# Reshaping a minibinder against DsbA

Our target is the thiol:disulfide interchange protein DsbA, which helps bacteria form disulfide bonds in exported proteins. The site takes in the active-site region and the loops and helices around it, and our binder is a 77-residue miniprotein with three helices.

Target: MQSTTFTRLLAAAALGATTLFAPATQAQGAQQYVNINPPMPSDTPGKIEVLEFFAYTCPHCAAIEPMVEDWAKTAPQDVVLKQVPIAFNAGMKPLQQLYYTLQALERPDLHPKVFTAIHTERKRLFDKKAMGEWAASQGVDRAKFDSVFDSFSVQTQVQHASQLAEAAHIDGTPAFAVGGRYMTSPVLAGNDYAGALKVVDQLIVQSRK

Starting binder: MSKEGLYSMKPDEESEKLIDRLAREVWENLKLSDMTYEEARDLFLIFLQLYPGYKDPEEIRKAFKEFVKEVREERRR

The predicted pose of the binder on its target:
Amino acid sequence: MQSTTFTRLLAAAALGATTLFAPATQAQGAQQYVNINPPMPSDTPGKIEVLEFFAYTCPHCAAIEPMVEDWAKTAPQDVVLKQVPIAFNAGMKPLQQLYYTLQALERPDLHPKVFTAIHTERKRLFDKKAMGEWAASQGVDRAKFDSVFDSFSVQTQVQHASQLAEAAHIDGTPAFAVGGRYMTSPVLAGNDYAGALKVVDQLIVQSRK
Amino acid sequence: MSKEGLYSMKPDEESEKLIDRLAREVWENLKLSDMTYEEARDLFLIFLQLYPGYKDPEEIRKAFKEFVKEVREERRR
């Protein structure tokens, strides 16, 4: 009884994402993005913002990360990539703080290594203490990590990240908002990571019009 | 490539109720004095994001119990 209910729940949770985005399967010849209404305000005047909504606990975000890195190397000069950590529950807030802490400490090189640590090395980096010890193992000053992690600057960025996710109606990751007007994802792009980035490229062109 | 392998999904409200019940059962069974029910529930949601391929409820319960132990071990480092 409990086992049967739990199995259907977990299948529904896994399939619920496909159901919410299943029109992409039936509509593979149709539009591969949705409009964001109302349009999101820009944090970077004069450039087209590409927001990648991600979570460090998301295995698909881990999988697309090398492609996003490569894509960013060739982004046009009028485009800026901003990675936006999301939290679907309170336990994900430390993961948002980790992203902004590593950025503030000028260690963006550690961003892909967090994915590797969690998904490949199976390290349980889900609170400040565990994250700080891992960061120290990567050459980060532990006392500086701890101070920045709890800083008002990081808290403000975490709050803003959550506001961006809400404004773009993000209910799954990875997802990409382009120019504050369009949202796409691997699901919308035909269940294809590389396809999602091609749709992002098309939406950049569309944003210039 | 399966659709389950392409993104992590926020659970809907009905799924959250069933998740809440199972997380409470595991938390009560483990008798953790250093972890609130709310924290255990949040960890269960994280576990489901990390491992969306588990289908068997008994495997899920067993794997989540081990996951909680690993989290606690990581904290003690």
């Amino acid at each position: 009884m409990q086992s049967t209910t739990f199995t259907r729940l977990l299948a529904a949770a896994a399939l619920g994402a496909t159901t919410l985005f299943a029109p992409a399967t039936q509509a593979q010849g149709a539009q591969q993005y949705v409009n964001i209404n109302p349009p999101m305000p820009s944090d970077t005047p004069g450039k087209i913002e590409v927001l990648e909504f991600f979570a460090y606990t998301c295995p698909h975000c881990a999988a697309i990360e090398p492609m996003v890195e490569d894509w960013a190397k060739t982004a046009p000069q009028d485009v800026v990539l901003k990675q936006v950590p999301i939290a679907f529950n309170a336990g994900m807030k430390p993961l948002q703080q980790l992203y902004y802490t590593l950025q503030a400490l000028e260690r963006p090189d550690l961003h892909p290594k967090v994915f590797t640590a969690i998904h490949t090395e199976r390290k349980r980096l889900f609170d400040k203490k565990a994250m700080g010890e891992w960061a120290a193992s990567q050459g980060v000053d532990r006392a500086k990590f701890d101070s920045v992690f709890d800083s008002f600057s990081v808290q403000t960025q975490v709050q803003h990240a959550s506001q961006l996710a809400e404004a773009a109606h993000i209910d799954g990751t990875p997802a990409f908002a382009v120019g504050g007007r369009y949202m796409t994802s691997p699901v919308l792009a035909g269940n294809d990571y590389a396809g999602a980035l091609k749709v992002v490229d098309q939406l950049i062109v569309q944003s210039r019009k | 490539m399966s659709k389950e392998g392409l993104y992590s999904m926020k659970p809907d409200e009905e799924s959250e109720k069933l998740i809440d019940r199972l997380a409470r059962e595991v938390w009560e069974n483990l008798k953790l004095s250093d972890m609130t029910y709310e924290e255990a529930r949040d960890l269960f949601l994280i576990f489901l994001q990390l491992y969306p391929g588990y289908k068997d409820p008994e495997e899920i319960r067993k794997a989540f119990k081990e996951f909680v132990k690993e989290v606690r071990e990581e904290r003690r480092r």

Every structure and binding change here comes from a computer prediction of the interface, not from measurement. Each mutant is built on, and compared with, the best design so far, which we'll call the working design. Swaps always refer to binder residues.

## 1. E25Q/R61L

We begin with E25Q/R61L, which is predicted to be tolerated. These swaps remove charges from helices 1 and 3, but neither position holds a steady contact with the target before or after. With nothing gained, we keep the starting design.

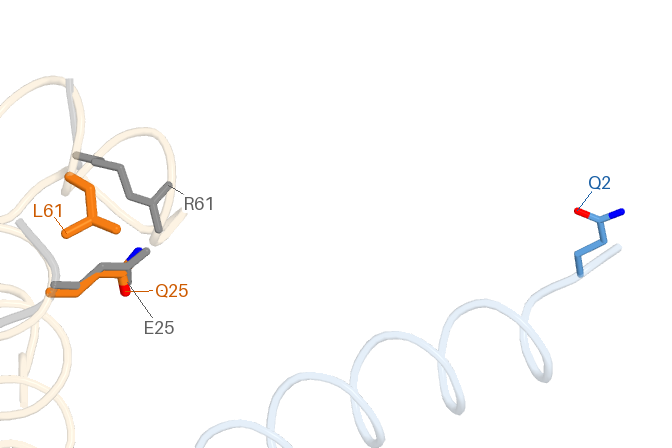
E25Q/R61L is shown with old side chains in gray, new ones in orange and target Q2 in blue. Here and below, any dashes link polar atoms that lie close in one sampled model; the description keeps to bonds found in a majority of the models.

## 2. S8G

S8G is computed to be unfavorable. In the binder's opening loop, serine rests against target C58 and shares a backbone hydrogen bond with target T173. Glycine only grazes the site, and the binder shifts. Its extra flexibility may make that backbone pairing harder to hold, so serine stays.

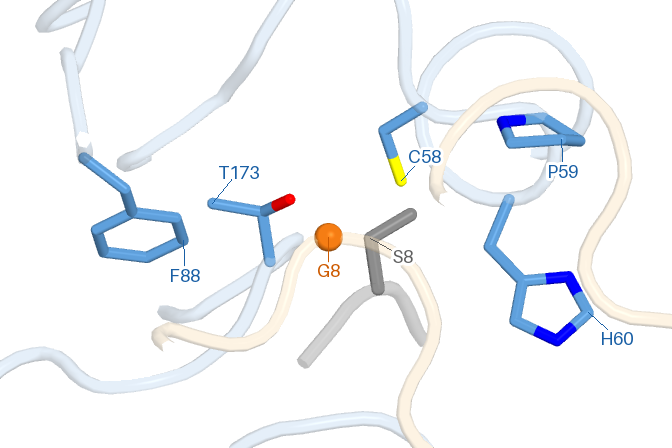
S8G appears with target C58, H60, F88 and T173.

## 3. R75L

R75L is predicted to impair binding severely. On helix 3, arginine forms a salt bridge with target D127, alongside a backbone hydrogen bond to target K129. With leucine, the binder cannot be placed reliably. Losing the charge pair is a plausible cause, and we keep arginine.

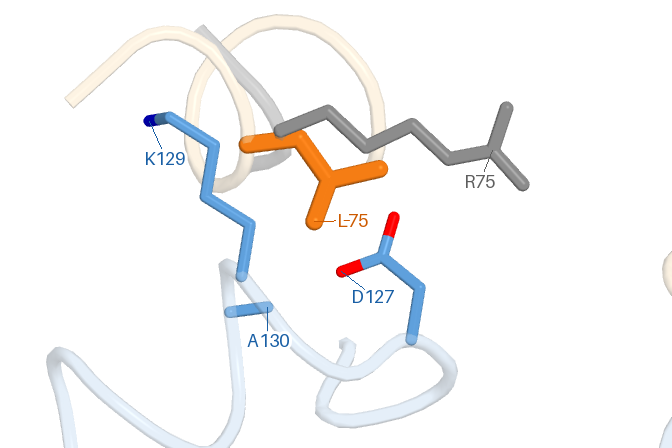
R75L is laid onto the working design's pose beside target D127, K129 and A130.

## 4. F44I/V71Y

Together, F44I/V71Y is predicted to be highly damaging. Binder position 44 has no lasting target contact either way. On helix 3, tyrosine keeps valine's contacts with target R124 and F126 and adds a hydrogen bond to target D127.

Yet the binder moves: its Y51 loses a hydrogen bond to target R124, while its E74 gains a salt bridge there. Crowding by the ring or altered packing within the binder could be responsible, but we can't separate the swaps. Neither is kept.

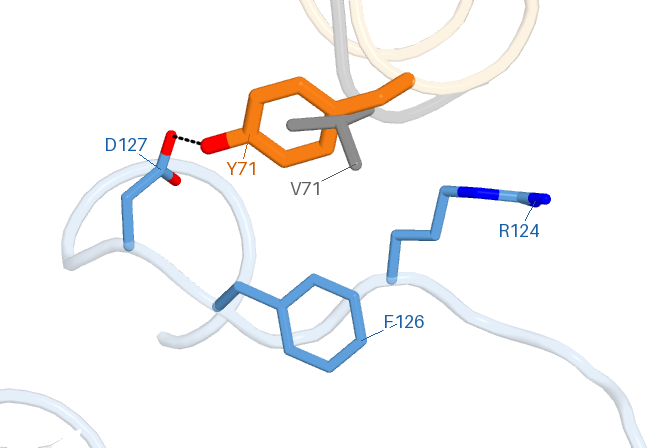
V71Y is shown with target R124, F126 and D127.

## 5. P52D

P52D leaves predicted binding about where it was. This loop proline only brushes target A14 and P59, and aspartate makes no persistent contact. There seems to be little to lose, and the working design stands.

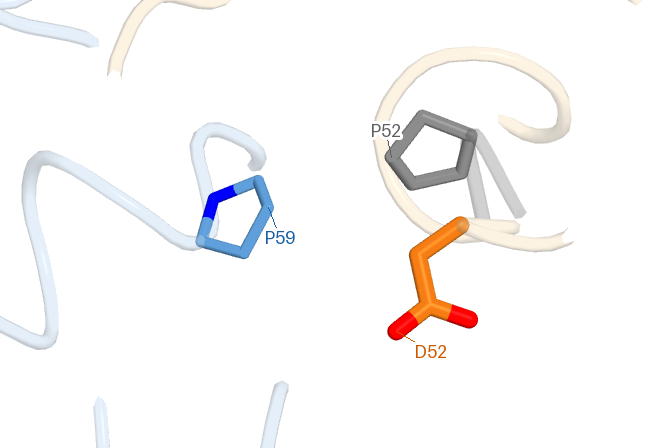
P52D appears beside target P59.

## 6. E4N

E4N is computed to be neutral. In the opening loop, glutamate lies against target L15, whereas asparagine just reaches target H60. Neither the charge nor the old contact appears important, and we don't carry the swap forward.

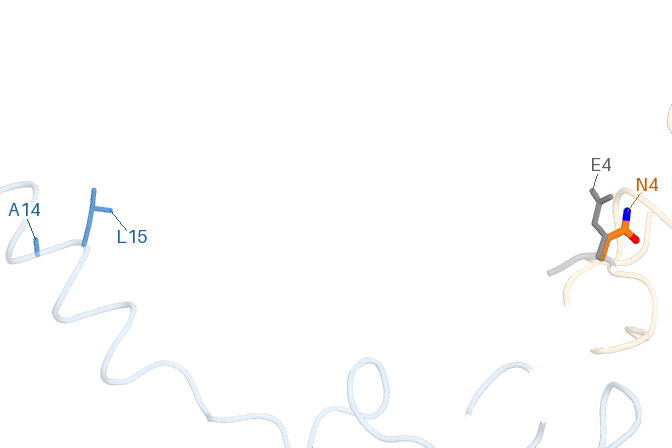
E4N is drawn with target A14 and L15.

## 7. I46V/E70L

I46V/E70L is computed to be strongly unfavorable. Binder I46, on helix 2, nestles against target T57, G91 and F126, while binder E70, on helix 3, forms a salt bridge with target R124. The mutant has no dependable placement. Trimming a hydrophobic contact, removing a charge pair or both could explain this, and both original residues stay.

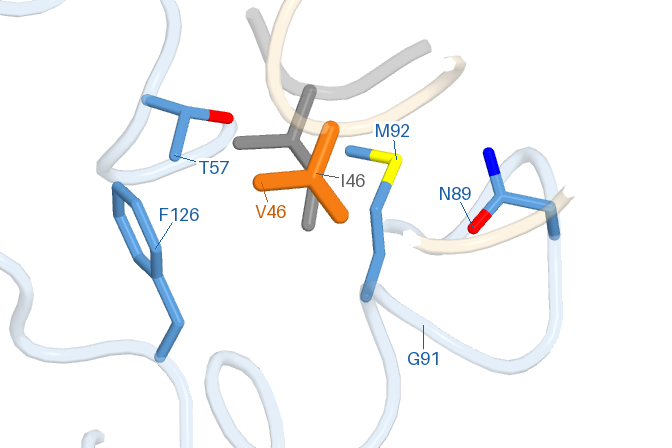
I46V sits among target T57, G91, M92 and F126.

## 8. Y54F

Y54F is predicted to be tolerated, without a gain. Neither ring at this loop position engages the target steadily, so the hydroxyl seems dispensable. The working design is unchanged.

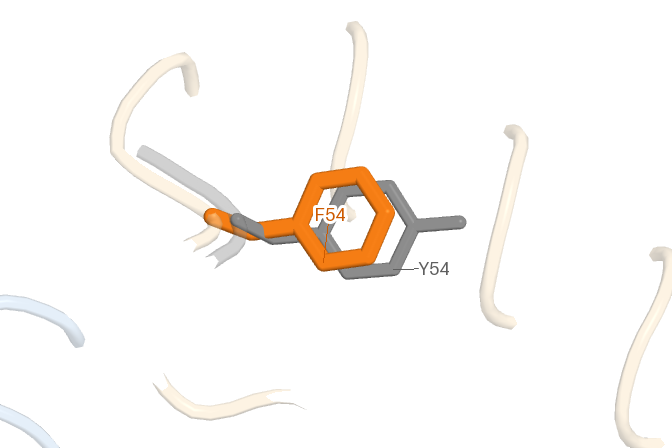
Y54F is shown with no target residue close enough to draw.

## 9. Q49R

For Q49R, the prediction is a large loss of binding. On helix 2, glutamine hydrogen-bonds to target T57 and touches target M92. With arginine, the binder's position becomes uncertain. A long, charged side chain may fit poorly in this partly nonpolar spot, and we discard it.

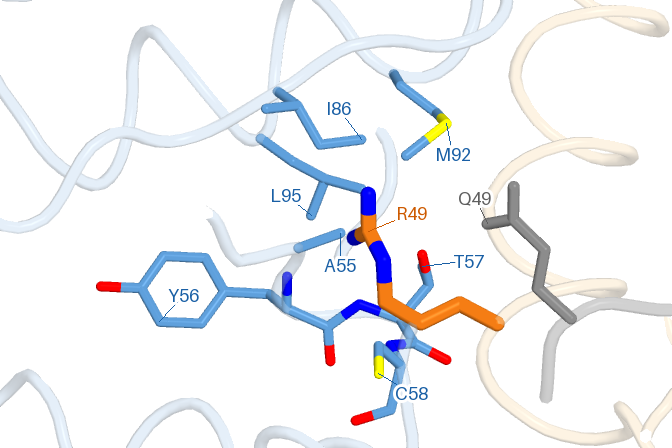
Q49R is overlaid on the working design's pose with target T57, C58, I86 and M92.

## 10. Q49M

At the same position, Q49M is predicted to improve binding. Methionine gives up glutamine's hydrogen bond but settles against target T57, C58, F88 and M92. Elsewhere, binder L6 gains a backbone hydrogen bond to target N191.

Taken with the arginine result, this suggests a pocket that prefers a flexible, nonpolar side chain to a polar or charged one. Q49M joins the working design.

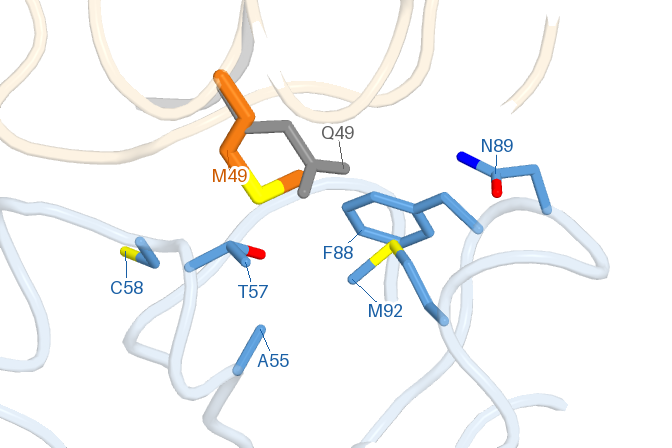
Q49M is shown among target T57, C58, F88 and M92.

## 11. R75A

R75A is predicted to be very damaging. Alanine cannot form the salt bridge and only skims target D127 and K129. As the binder shifts, its L6, M49 and E70 lose their packing against target D192, F88 and R124, respectively.

Both leucine and alanine fare badly here, which suggests that arginine's charge and reach help position the whole binder. We retain it.

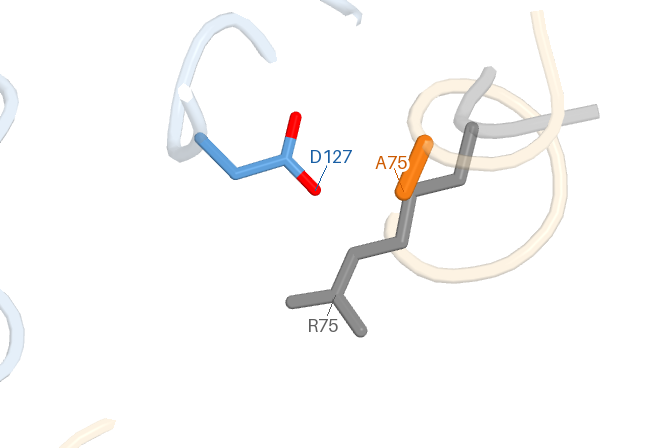
R75A appears with target D127.

## 12. L18M/K55P

Predicted binding falls sharply with L18M/K55P. In the current working design, neither L18 on helix 1 nor K55 in a loop contacts the target steadily, yet the mutant cannot be placed with confidence. The contacts don't explain this, though proline might distort the loop or methionine disturb the fold. We drop both swaps.

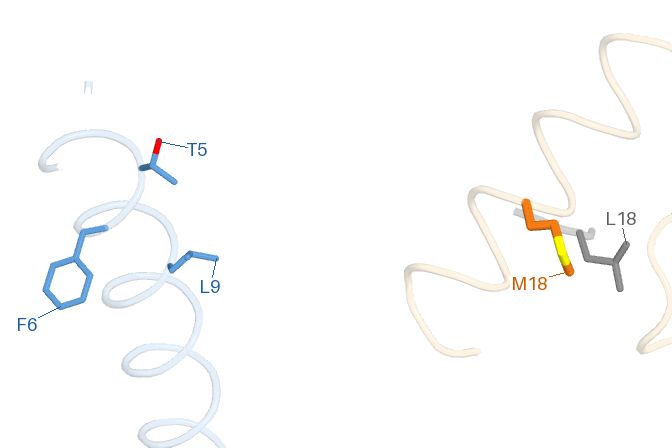
L18M is drawn with target T5, F6 and L9.

## 13. D42G/P52E

D42G/P52E is predicted to impair binding. On helix 2, aspartate touches target N89 and G91 and hydrogen-bonds to the latter's backbone. Glycine scarcely reaches them, while the new loop glutamate only brushes target P59 and H60. The binder shifts, bringing its L45 onto target M92, while its I46 leaves that residue and its M49 leaves target F88.

Since P52D is tolerated, we might suspect D42G, but no mutant isolates it. Neither swap goes forward.

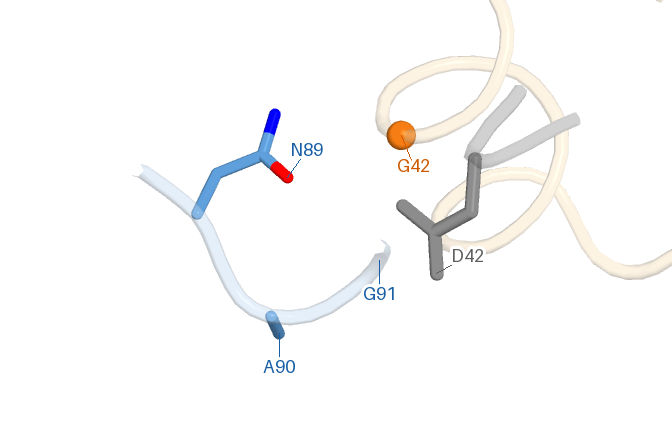
D42G appears beside target N89, A90 and G91.

## 14. D12I

D12I is computed to be highly unfavorable. Neither residue at this loop position has a stable target contact, but the binder moves. Direct contacts offer no explanation, though aspartate may help shape the loop. It stays.

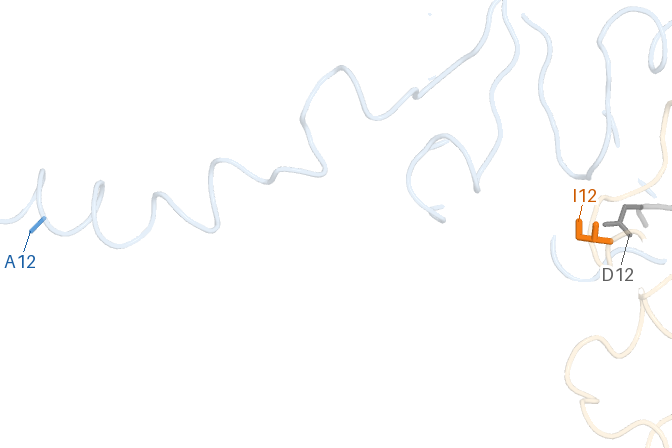
D12I is shown with target A12.

## 15. Y54I/E74Q

Y54I/E74Q is predicted to be advantageous. Binder loop position 54 still has no steady target contact, and on helix 3, glutamine leans on target R124 as glutamate did. The contacts don't account for the gain, and we can't credit either swap alone. Both enter the working design.

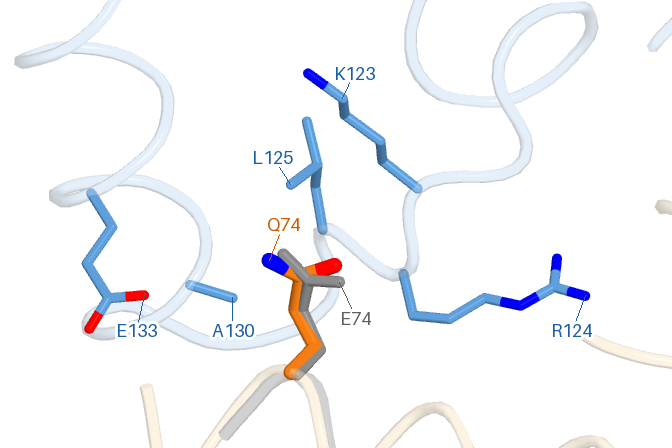
E74Q is drawn with target K123, R124, L125 and E133.

## What DsbA wants from a binder

The best design overall carries Q49M/Y54I/E74Q. It is predicted to bind better than the starting design, with a confidently modelled interface.

Final binder: MSKEGLYSMKPDEESEKLIDRLAREVWENLKLSDMTYEEARDLFLIFLMLYPGIKDPEEIRKAFKEFVKEVREQRRR

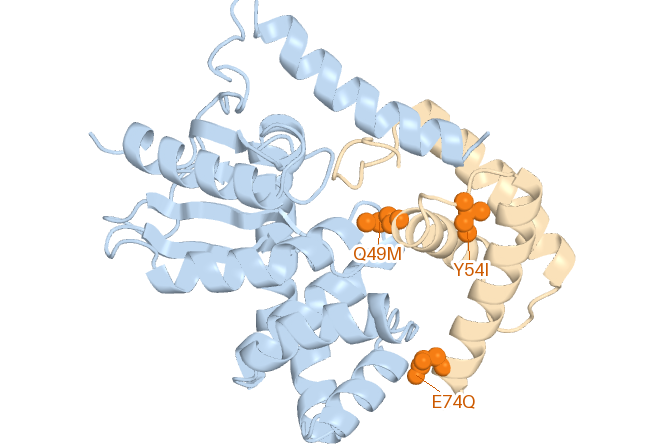
The whole final complex shows the target in pale blue, the binder in pale orange and the changed side chains as orange spheres.

So what do the predictions favor? On helix 2, they favor nonpolar packing, with binder M49 against target T57, C58, F88 and M92, and binder I46 and L50 against target T57 and F126. In the opening loop, they favor serine over glycine at position 8, where the backbone pairs with target T173. On helix 3, they favor a long, positive side chain, R75, opposite target D127.

Binder D42, bonded to the backbone of target G91, and binder E70, paired with target R124, also look worth keeping. The evidence for these two, as for I46 and the compact V71, comes from double swaps. Likewise, binder I54 and Q74 are favored only as a pair.

The predictions argue against arginine at binder position 49, leucine or alanine at 75, isoleucine at 12 and the L18M/K55P combination. Those last two cases remind us that a residue without steady target contacts is not necessarily free to change.